The site on this barstar (barnase inhibitor) domain-containing protein from Intrasporangiaceae poses a mixed chemical problem. A largely nonpolar helix face lies beside a strand and a cluster of acidic side chains, so a binder has to cover greasy surface while accommodating polar groups that would otherwise face water. The binder here is a nanobody, numbered sequentially along its chain. Every structure and binding effect below is a computed estimate, plausible but never measured.

The target sequence: MIRTIGPKVDLAGLIADAIEEGREVHVVEATETKQGTLEAFAEALDFPGWFGHNLDALADCLDHLAEHATQPWELIVDHVAALRAADDPAYTGLHLVLADLTLRHPSIHVTLLAR

The starting nanobody: QVQLVESGGGLVQVGGSLRLSCVVSGSISSSYNMGWYRQAPGKRREMVADIFGEDLKVYAGSVKGRFTISRDNAKKTSYLQMNNVKPEDTGVYYCRLLRGLAYWGQGTQVTVSS

Predicted structure:
């Protein structure tokens, strides 16, 4: 499942609800650039040093983590509106990667915060 | 190899206070997603408090206003200040670090007595 929420967001409430459902919560803060957003994923999810910093590499790293997950996830990506406004193709590519992730791994829920 | 060591558990009287500490050792240098979870006998483990990113603090409703989570990044240490404790706060308290993978401590017992 992938969903978009915002611009008004109670992030602490979203996190608390997901944890109560038994989900491991990961929060990634998107930036105005594709590369900054890819780095935010790498930092938040501790990607290996050989991470290629492109959308295909992102998909591969997320798939690897999902295969090794020990509980269901809530992946929250904040500030996607900033990325979309500055680089709509990067936003669209990111959205497709995350949507495909949730189809391949139904235990992973993605919430995009449009702010 | 990441290791988490909890301390500060023990016996505390109803209405009293207790401070739990969790020290992270090993190759990880970040403590951004640090939290405290608890499990009472016969119940599921539940979140008590969590810190996401730089300082987004999330609390279980049952502990809001009574418990405070904090972090000292220089010491790689998370704290849970437990005030005005109640019998329902009794349980094993687990420290958790989340960065890609979840890392758990072995737990520290907190027992609230009348």
């Amino acid at each position: 499942m992938i969903r978009t929420i915002g611009p008004k967001v109670d992030l602490a409430g979203l996190i608390a609800d997901a944890i109560e459902e038994g989900r491991e919560v990961h929060v990634v803060e998107a930036t105005e650039t594709k590369q900054g957003t890819l780095e935010a994923f790498a930092e938040a999810l501790d990607f290996p040093g050989w991470f290629g910093h492109n959308l295909d590499a992102l998909a591969d790293c997320l798939d690897h983590l999902a295969e090794h997950a020990t509980q269901p996830w809530e992946l929250i990506v904040d500030h996607v509106a900033a990325l979309r406004a500055a680089d709509d193709p990067a936003y669209t590519g990111l959205h497709l990667v995350l949507a495909d992730l949730t189809l391949r791994h139904p235990s992973i829920h993605v919430t995009l915060l449009a702010r | 190899q990441v290791q988490l060591v909890e301390s500060g558990g023990g016996l505390v009287q109803v209405g009293g206070s207790l401070r739990l500490s969790c020290v992270v050792s090993g190759s990880i240098s970040s403590s951004y997603n640090m939290g405290w979870y608890r499990q009472a006998p016969g119940k599921r483990r539940e979140m008590v408090a969590d810190i996401f990113g730089e300082d987004l603090k999330v609390y279980a409703g049952s502990v809001k206003g009574r418990f405070t989570i904090s972090r000292d990044n220089a010491k790689k240490t998370s704290y849970l200040q437990m005030n005005n404790v109640k019998p329902e706060d009794t349980g094993v308290y687990y420290c958790r670090l989340l960065r890609g993978l979840a890392y758990w401590g072995q737990g520290t017992q907190v027992t609230v007595s009348s």

Each step edits the parent, meaning the best design so far, and is compared with it. Edited residues always belong to the nanobody.

What does V58I do in CDR2? It is predicted to diminish binding. Valine rests against A12, I15 and A16 on the target's helix, whereas isoleucine loses I15, and the binder's F52 loses target V27. New contacts, from binder S29 to target E43 and binder L56 to target A12, apparently do not compensate. The extra carbon may shift how the loop sits, and V58 stays.

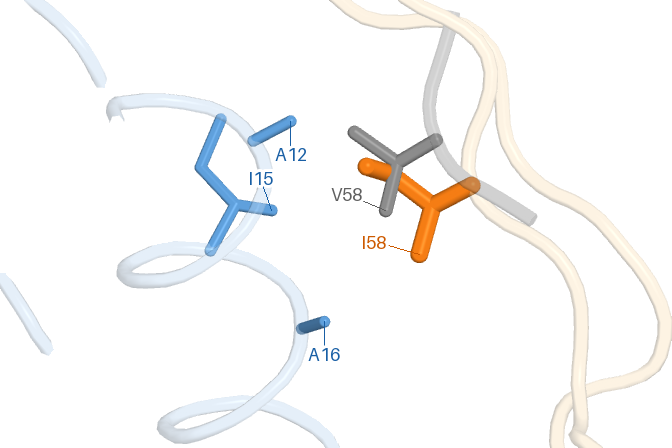
V58I near target A12, I15 and A16, with the old side chain gray, the new one orange and target residues blue. Only one of the repeated predictions is pictured each time, with dashes for its possible hydrogen bonds; the discussion ignores those that don't recur across predictions.

How does L98G fare in CDR3? The predicted loss is large. Leucine lies against E24 and H26 of the target's strand, and with glycine the complex has no reliable placement. Removing the side chain probably leaves a gap and loosens the loop, so the edit is dropped.

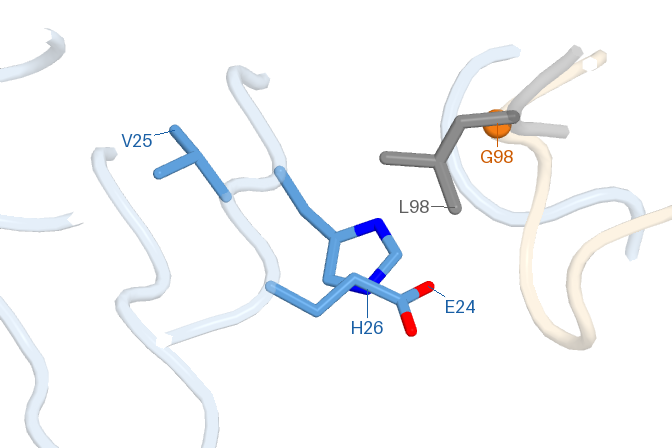
L98G beside target E24, V25 and H26.

What about L98Y+G100A, both in CDR3? Predicted affinity is much lower, and neither edit is kept. In the parent, L98 meets target E24 and H26, while G100 only grazes those residues and A44, L45 and D46. Both edits add bulk, but the variant's position is uncertain and their effects cannot be separated.

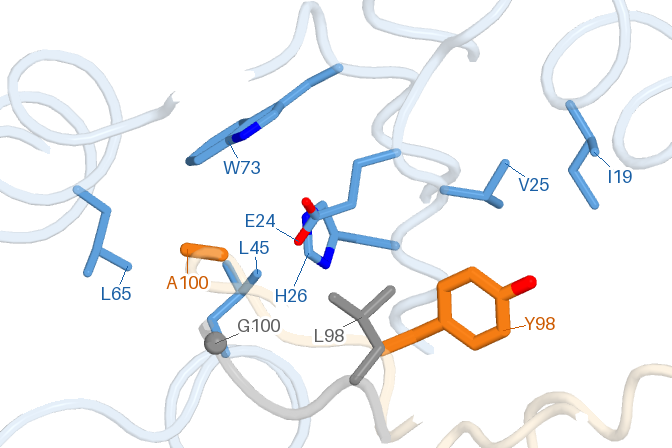
L98Y+G100A with target I19, E24, V25, H26, L45, L65 and W73.

And L98F on its own? It is expected to hurt badly. Leucine's fit against target E24 and H26 gives way to no dependable arrangement. Phenylalanine is also nonpolar, which suggests that shape matters here as well as greasiness. The parent is unchanged.

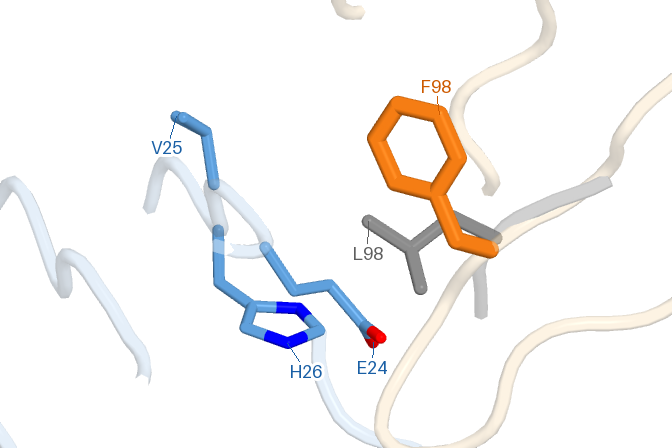
L98F next to target E24, V25 and H26.

What follows from F52V in CDR2? The predicted effect is negative. Phenylalanine spans the target's helix and strand, touching I15, I19, V25 and V27. Valine reaches I15 and V27 but neither I19 nor V25, presumably covering too little of this nonpolar patch. F52 remains.

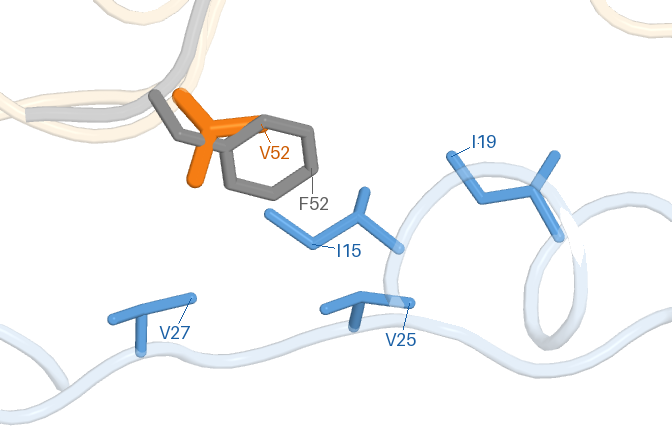
F52V among target I15, I19, V25 and V27.

How does L98D compare? It is predicted to diminish binding sharply and is discarded. No trustworthy complex emerges once leucine's contacts with target E24 and H26 are given up. Aspartate offers little nonpolar surface and would put a negative charge near E24, both plausible costs.

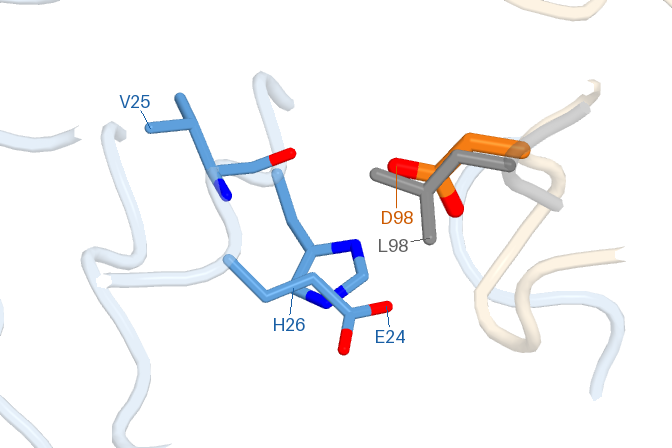
L98D alongside target E24, V25 and H26.

What happens with R99Y in CDR3? A large loss is predicted. Arginine forms salt bridges with the target's E43 and D46. Tyrosine still leans on D46 but cannot pair with either charge, suggesting that this acidic patch wants a positive partner. The parent keeps R99.

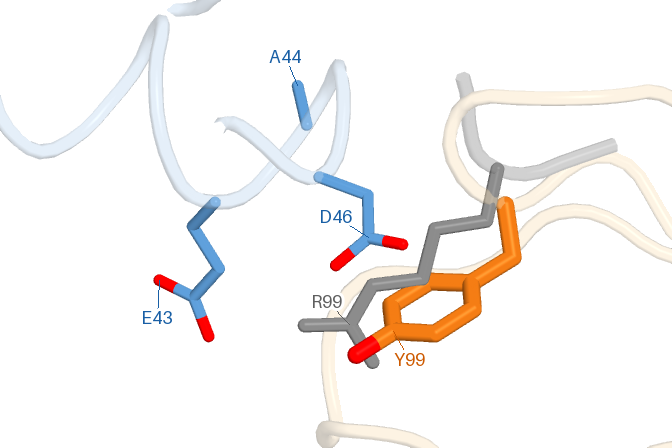
R99Y facing target E43, A44 and D46.

Where does F52Y lead? It is predicted to boost binding. The ring keeps target I15, V25 and V27, gives up I19, and adds a hydrogen bond to the backbone of V25. Tyrosine's hydroxyl likely satisfies a polar group on the strand while its ring still covers nonpolar surface. This design becomes the parent.

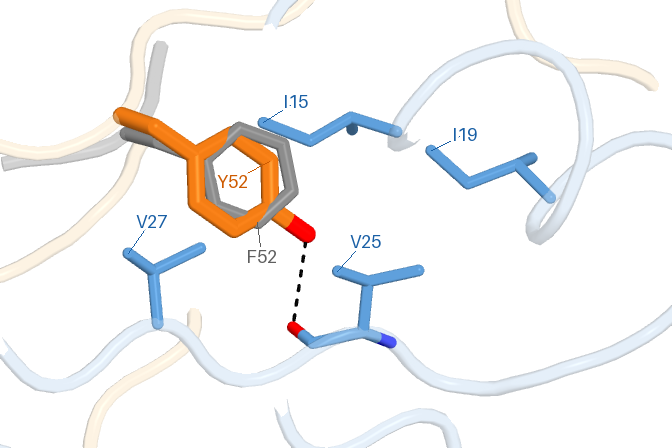
F52Y with target I15, I19, V25 and V27.

What comes of Y52V+A102G, in CDR2 and CDR3? The predicted effect is strongly negative, and the pair is dropped. Valine cannot supply tyrosine's ring or its hydrogen bond to target V25, and glycine removes a methyl group from a residue that just brushes target E24. The variant cannot be placed with confidence, and the share due to A102G is unknown.

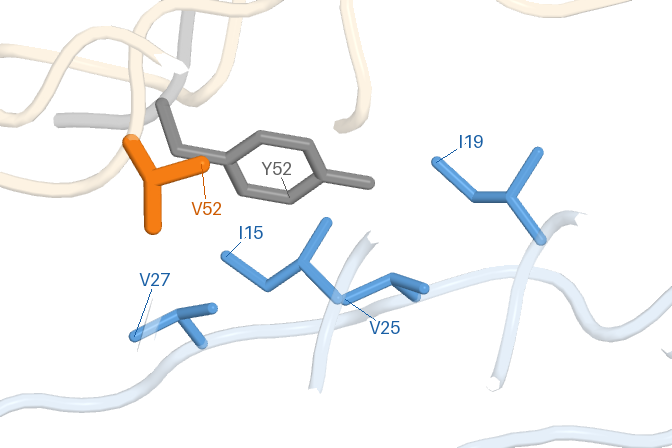
Y52V, one edit of the pair, with target I15, I19, V25 and V27.

What is the effect of L56V in CDR2? Predicted affinity is lower. Leucine touches target L11, and valine touches both L11 and A12, but the binder's Y52 loses its hydrogen bond to target V25. A local contact seems to come at the expense of a more valuable one nearby, so L56 stays.

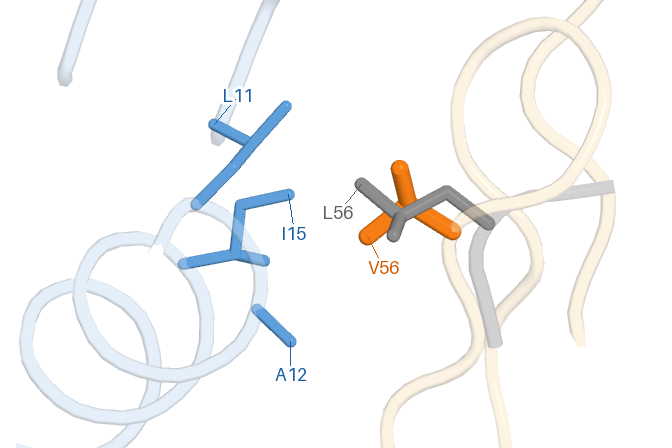
L56V near target L11, A12 and I15.

What does S30A do in CDR1? Predicted binding is about the same. Serine hydrogen-bonds to target E43, while alanine makes no lasting contact. That bond appears to be worth little, perhaps because water can replace it. The parent stands.

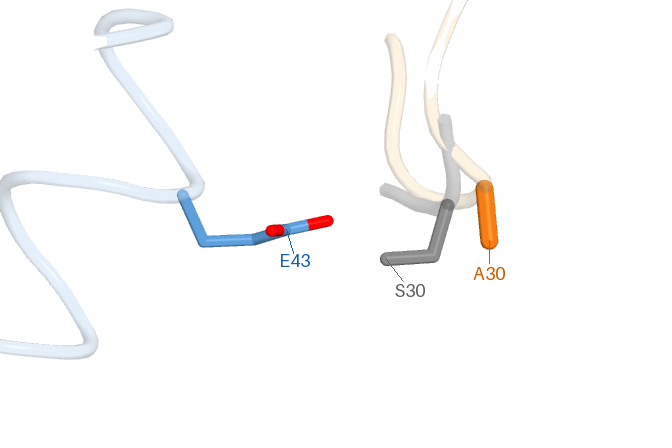
S30A beside target E43.

How does Y52R turn out? It is expected to hurt, and tyrosine is retained. Arginine preserves the contacts with target I15 and V25, including the backbone hydrogen bond, but loses V27. The bond alone is evidently not enough, and a flexible, charged side chain probably suits this greasy patch less well than a ring.

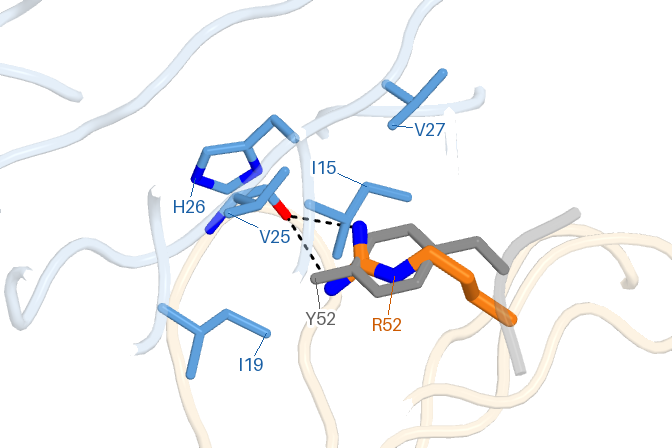
Y52R with target I15, I19, V25, H26 and V27.

And L56I? This gives a predicted loss and is set aside. Like valine, isoleucine adds target A12 to the existing L11 contact, while Y52's hydrogen bond to target V25 disappears. Both replacements branch close to the backbone, which may nudge CDR2 out of position.

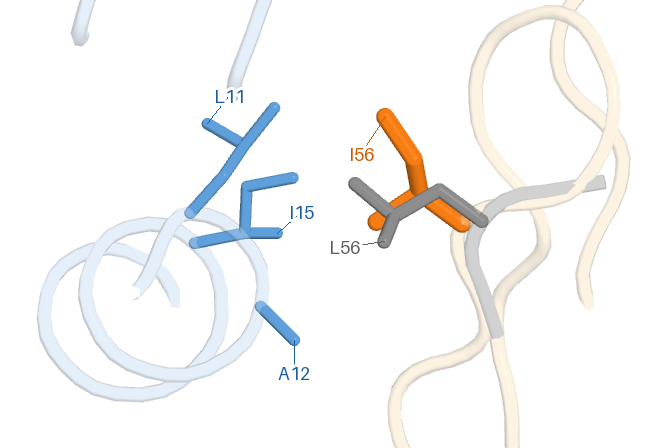
L56I against target L11, A12 and I15.

What does R99Y+G100S do to CDR3? Predicted affinity falls steeply, with no credible docking. In this parent, R99 forms a salt bridge with target D46 and a hydrogen bond to the backbone of E43. Tyrosine removes the charge, and serine adds a side chain where glycine skirts the target. R99Y already carried a large predicted loss alone, so the step says little about G100S. Neither is kept.

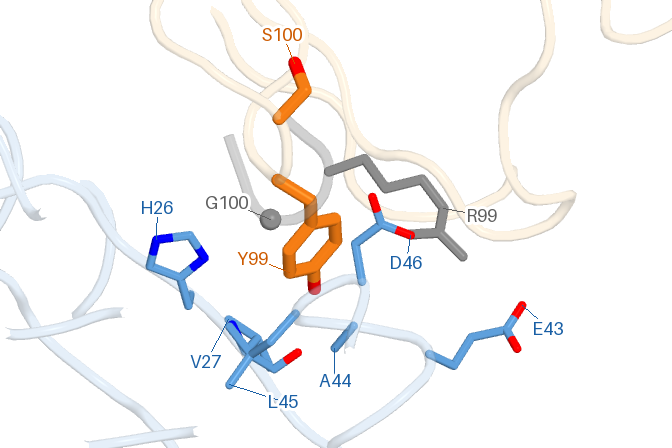
R99Y+G100S laid onto the parent's pose, with target H26, V27, E43, A44, L45 and D46.

How about Y52M+L98N, in CDR2 and CDR3? The pair is expected to hurt greatly and is dropped. Methionine lacks the ring and hydroxyl that serve target I15, V25 and V27, and asparagine replaces the leucine against target E24 and H26 with a polar group. Either could be responsible, and the modelled complex is too uncertain to show new contacts.

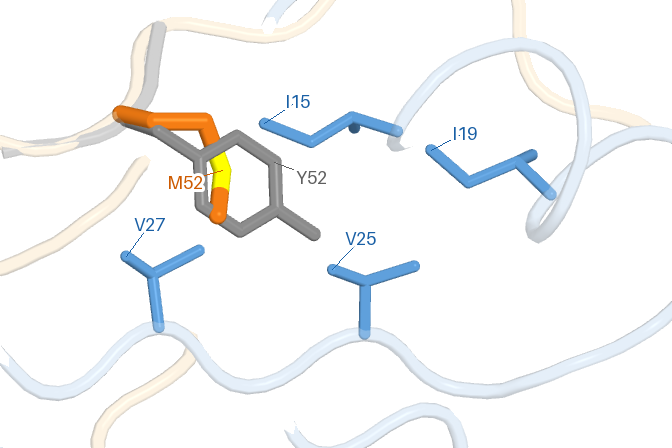
Y52M, one edit of the pair, near target I15, I19, V25 and V27.

What results from R99K? The predicted effect is positive. Lysine keeps the hydrogen bond to target E43's backbone and the contact with D46, while the salt bridge moves from D46 to E43. The charge survives, and the slimmer tip may fit the acidic patch better. This variant is the new parent.

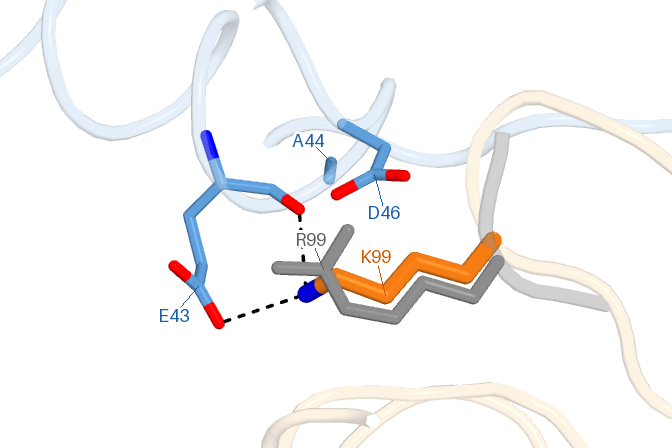
R99K facing target E43, A44 and D46.

What does N33T do in CDR1? It is predicted to diminish binding. Neither asparagine nor threonine holds a contact with the target, though the binder's framework residue M47 loses target A16. Any effect is probably indirect, and the contacts do not reveal how. N33 stays.

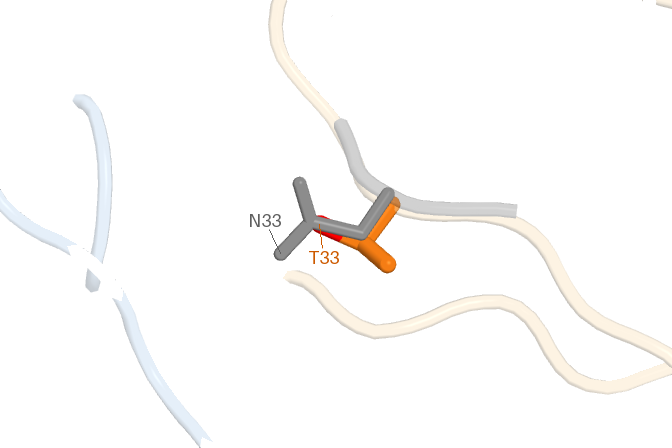
N33T, with no target residue close enough to draw.

What happens with M34I+E54R, in CDR1 and CDR2? There is a predicted gain, and both edits are carried forward. Neither position engages the target steadily, before or after. Elsewhere, binder S31 gains a hydrogen bond to target E43, and K99 settles against E43 while losing its bond to that residue's backbone. Isoleucine might adjust the loop's support, and arginine makes the binder more positive toward an acidic target, but neither edit can be credited alone.

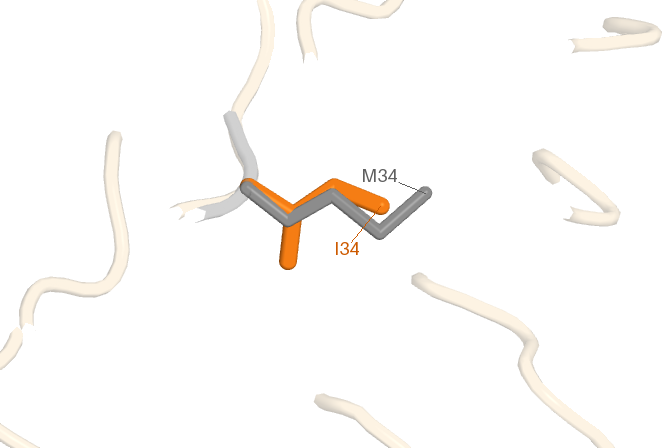
M34I, one edit of the pair, with no target residue close enough to draw.

The best design overall carries M34I+F52Y+E54R+R99K. Its predicted affinity is far higher than the starting nanobody's, and its interface is modelled with confidence.

Its sequence: QVQLVESGGGLVQVGGSLRLSCVVSGSISSSYNIGWYRQAPGKRREMVADIYGRDLKVYAGSVKGRFTISRDNAKKTSYLQMNNVKPEDTGVYYCRLLKGLAYWGQGTQVTVSS

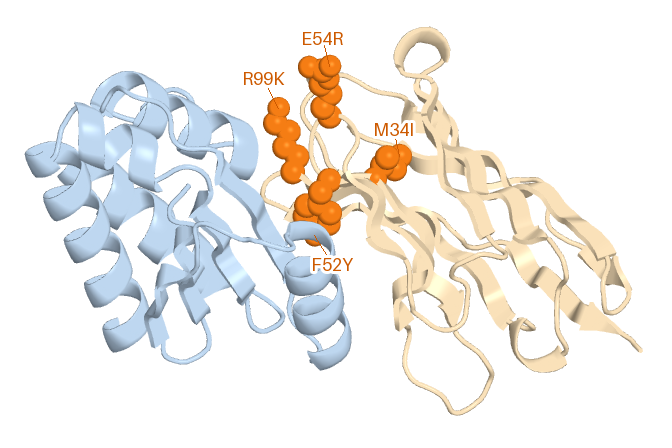
The whole final complex, with the target pale blue, the binder pale orange and side chains that differ from the start as orange spheres.

What does this target want from a binder? Along its helix, from L11 to I19, the predictions favor nonpolar side chains of the right shape: the binder's M47, L56 and V58. Between helix and strand they favor tyrosine at binder position 52, covering target I15, V25 and V27 while hydrogen-bonding to the V25 backbone. Against target E24 and H26 they favor leucine at 98.

At the target's E43 and D46, the predictions favor a positive charge at binder position 99, with lysine ahead of arginine. In the final model, the binder's S29 and S31 also hydrogen-bond to E43, and G100 makes a backbone-to-backbone bond with target A44. Glycine is the cautious choice there, although it was never replaced alone.

The predictions argue against glycine, phenylalanine or aspartate at binder position 98, tyrosine at 99, valine or arginine at 52, valine or isoleucine at 56, isoleucine at 58 and threonine at 33. Even a conservative swap deserves a look at the whole interface, since a contact gained in one place can accompany a loss in another.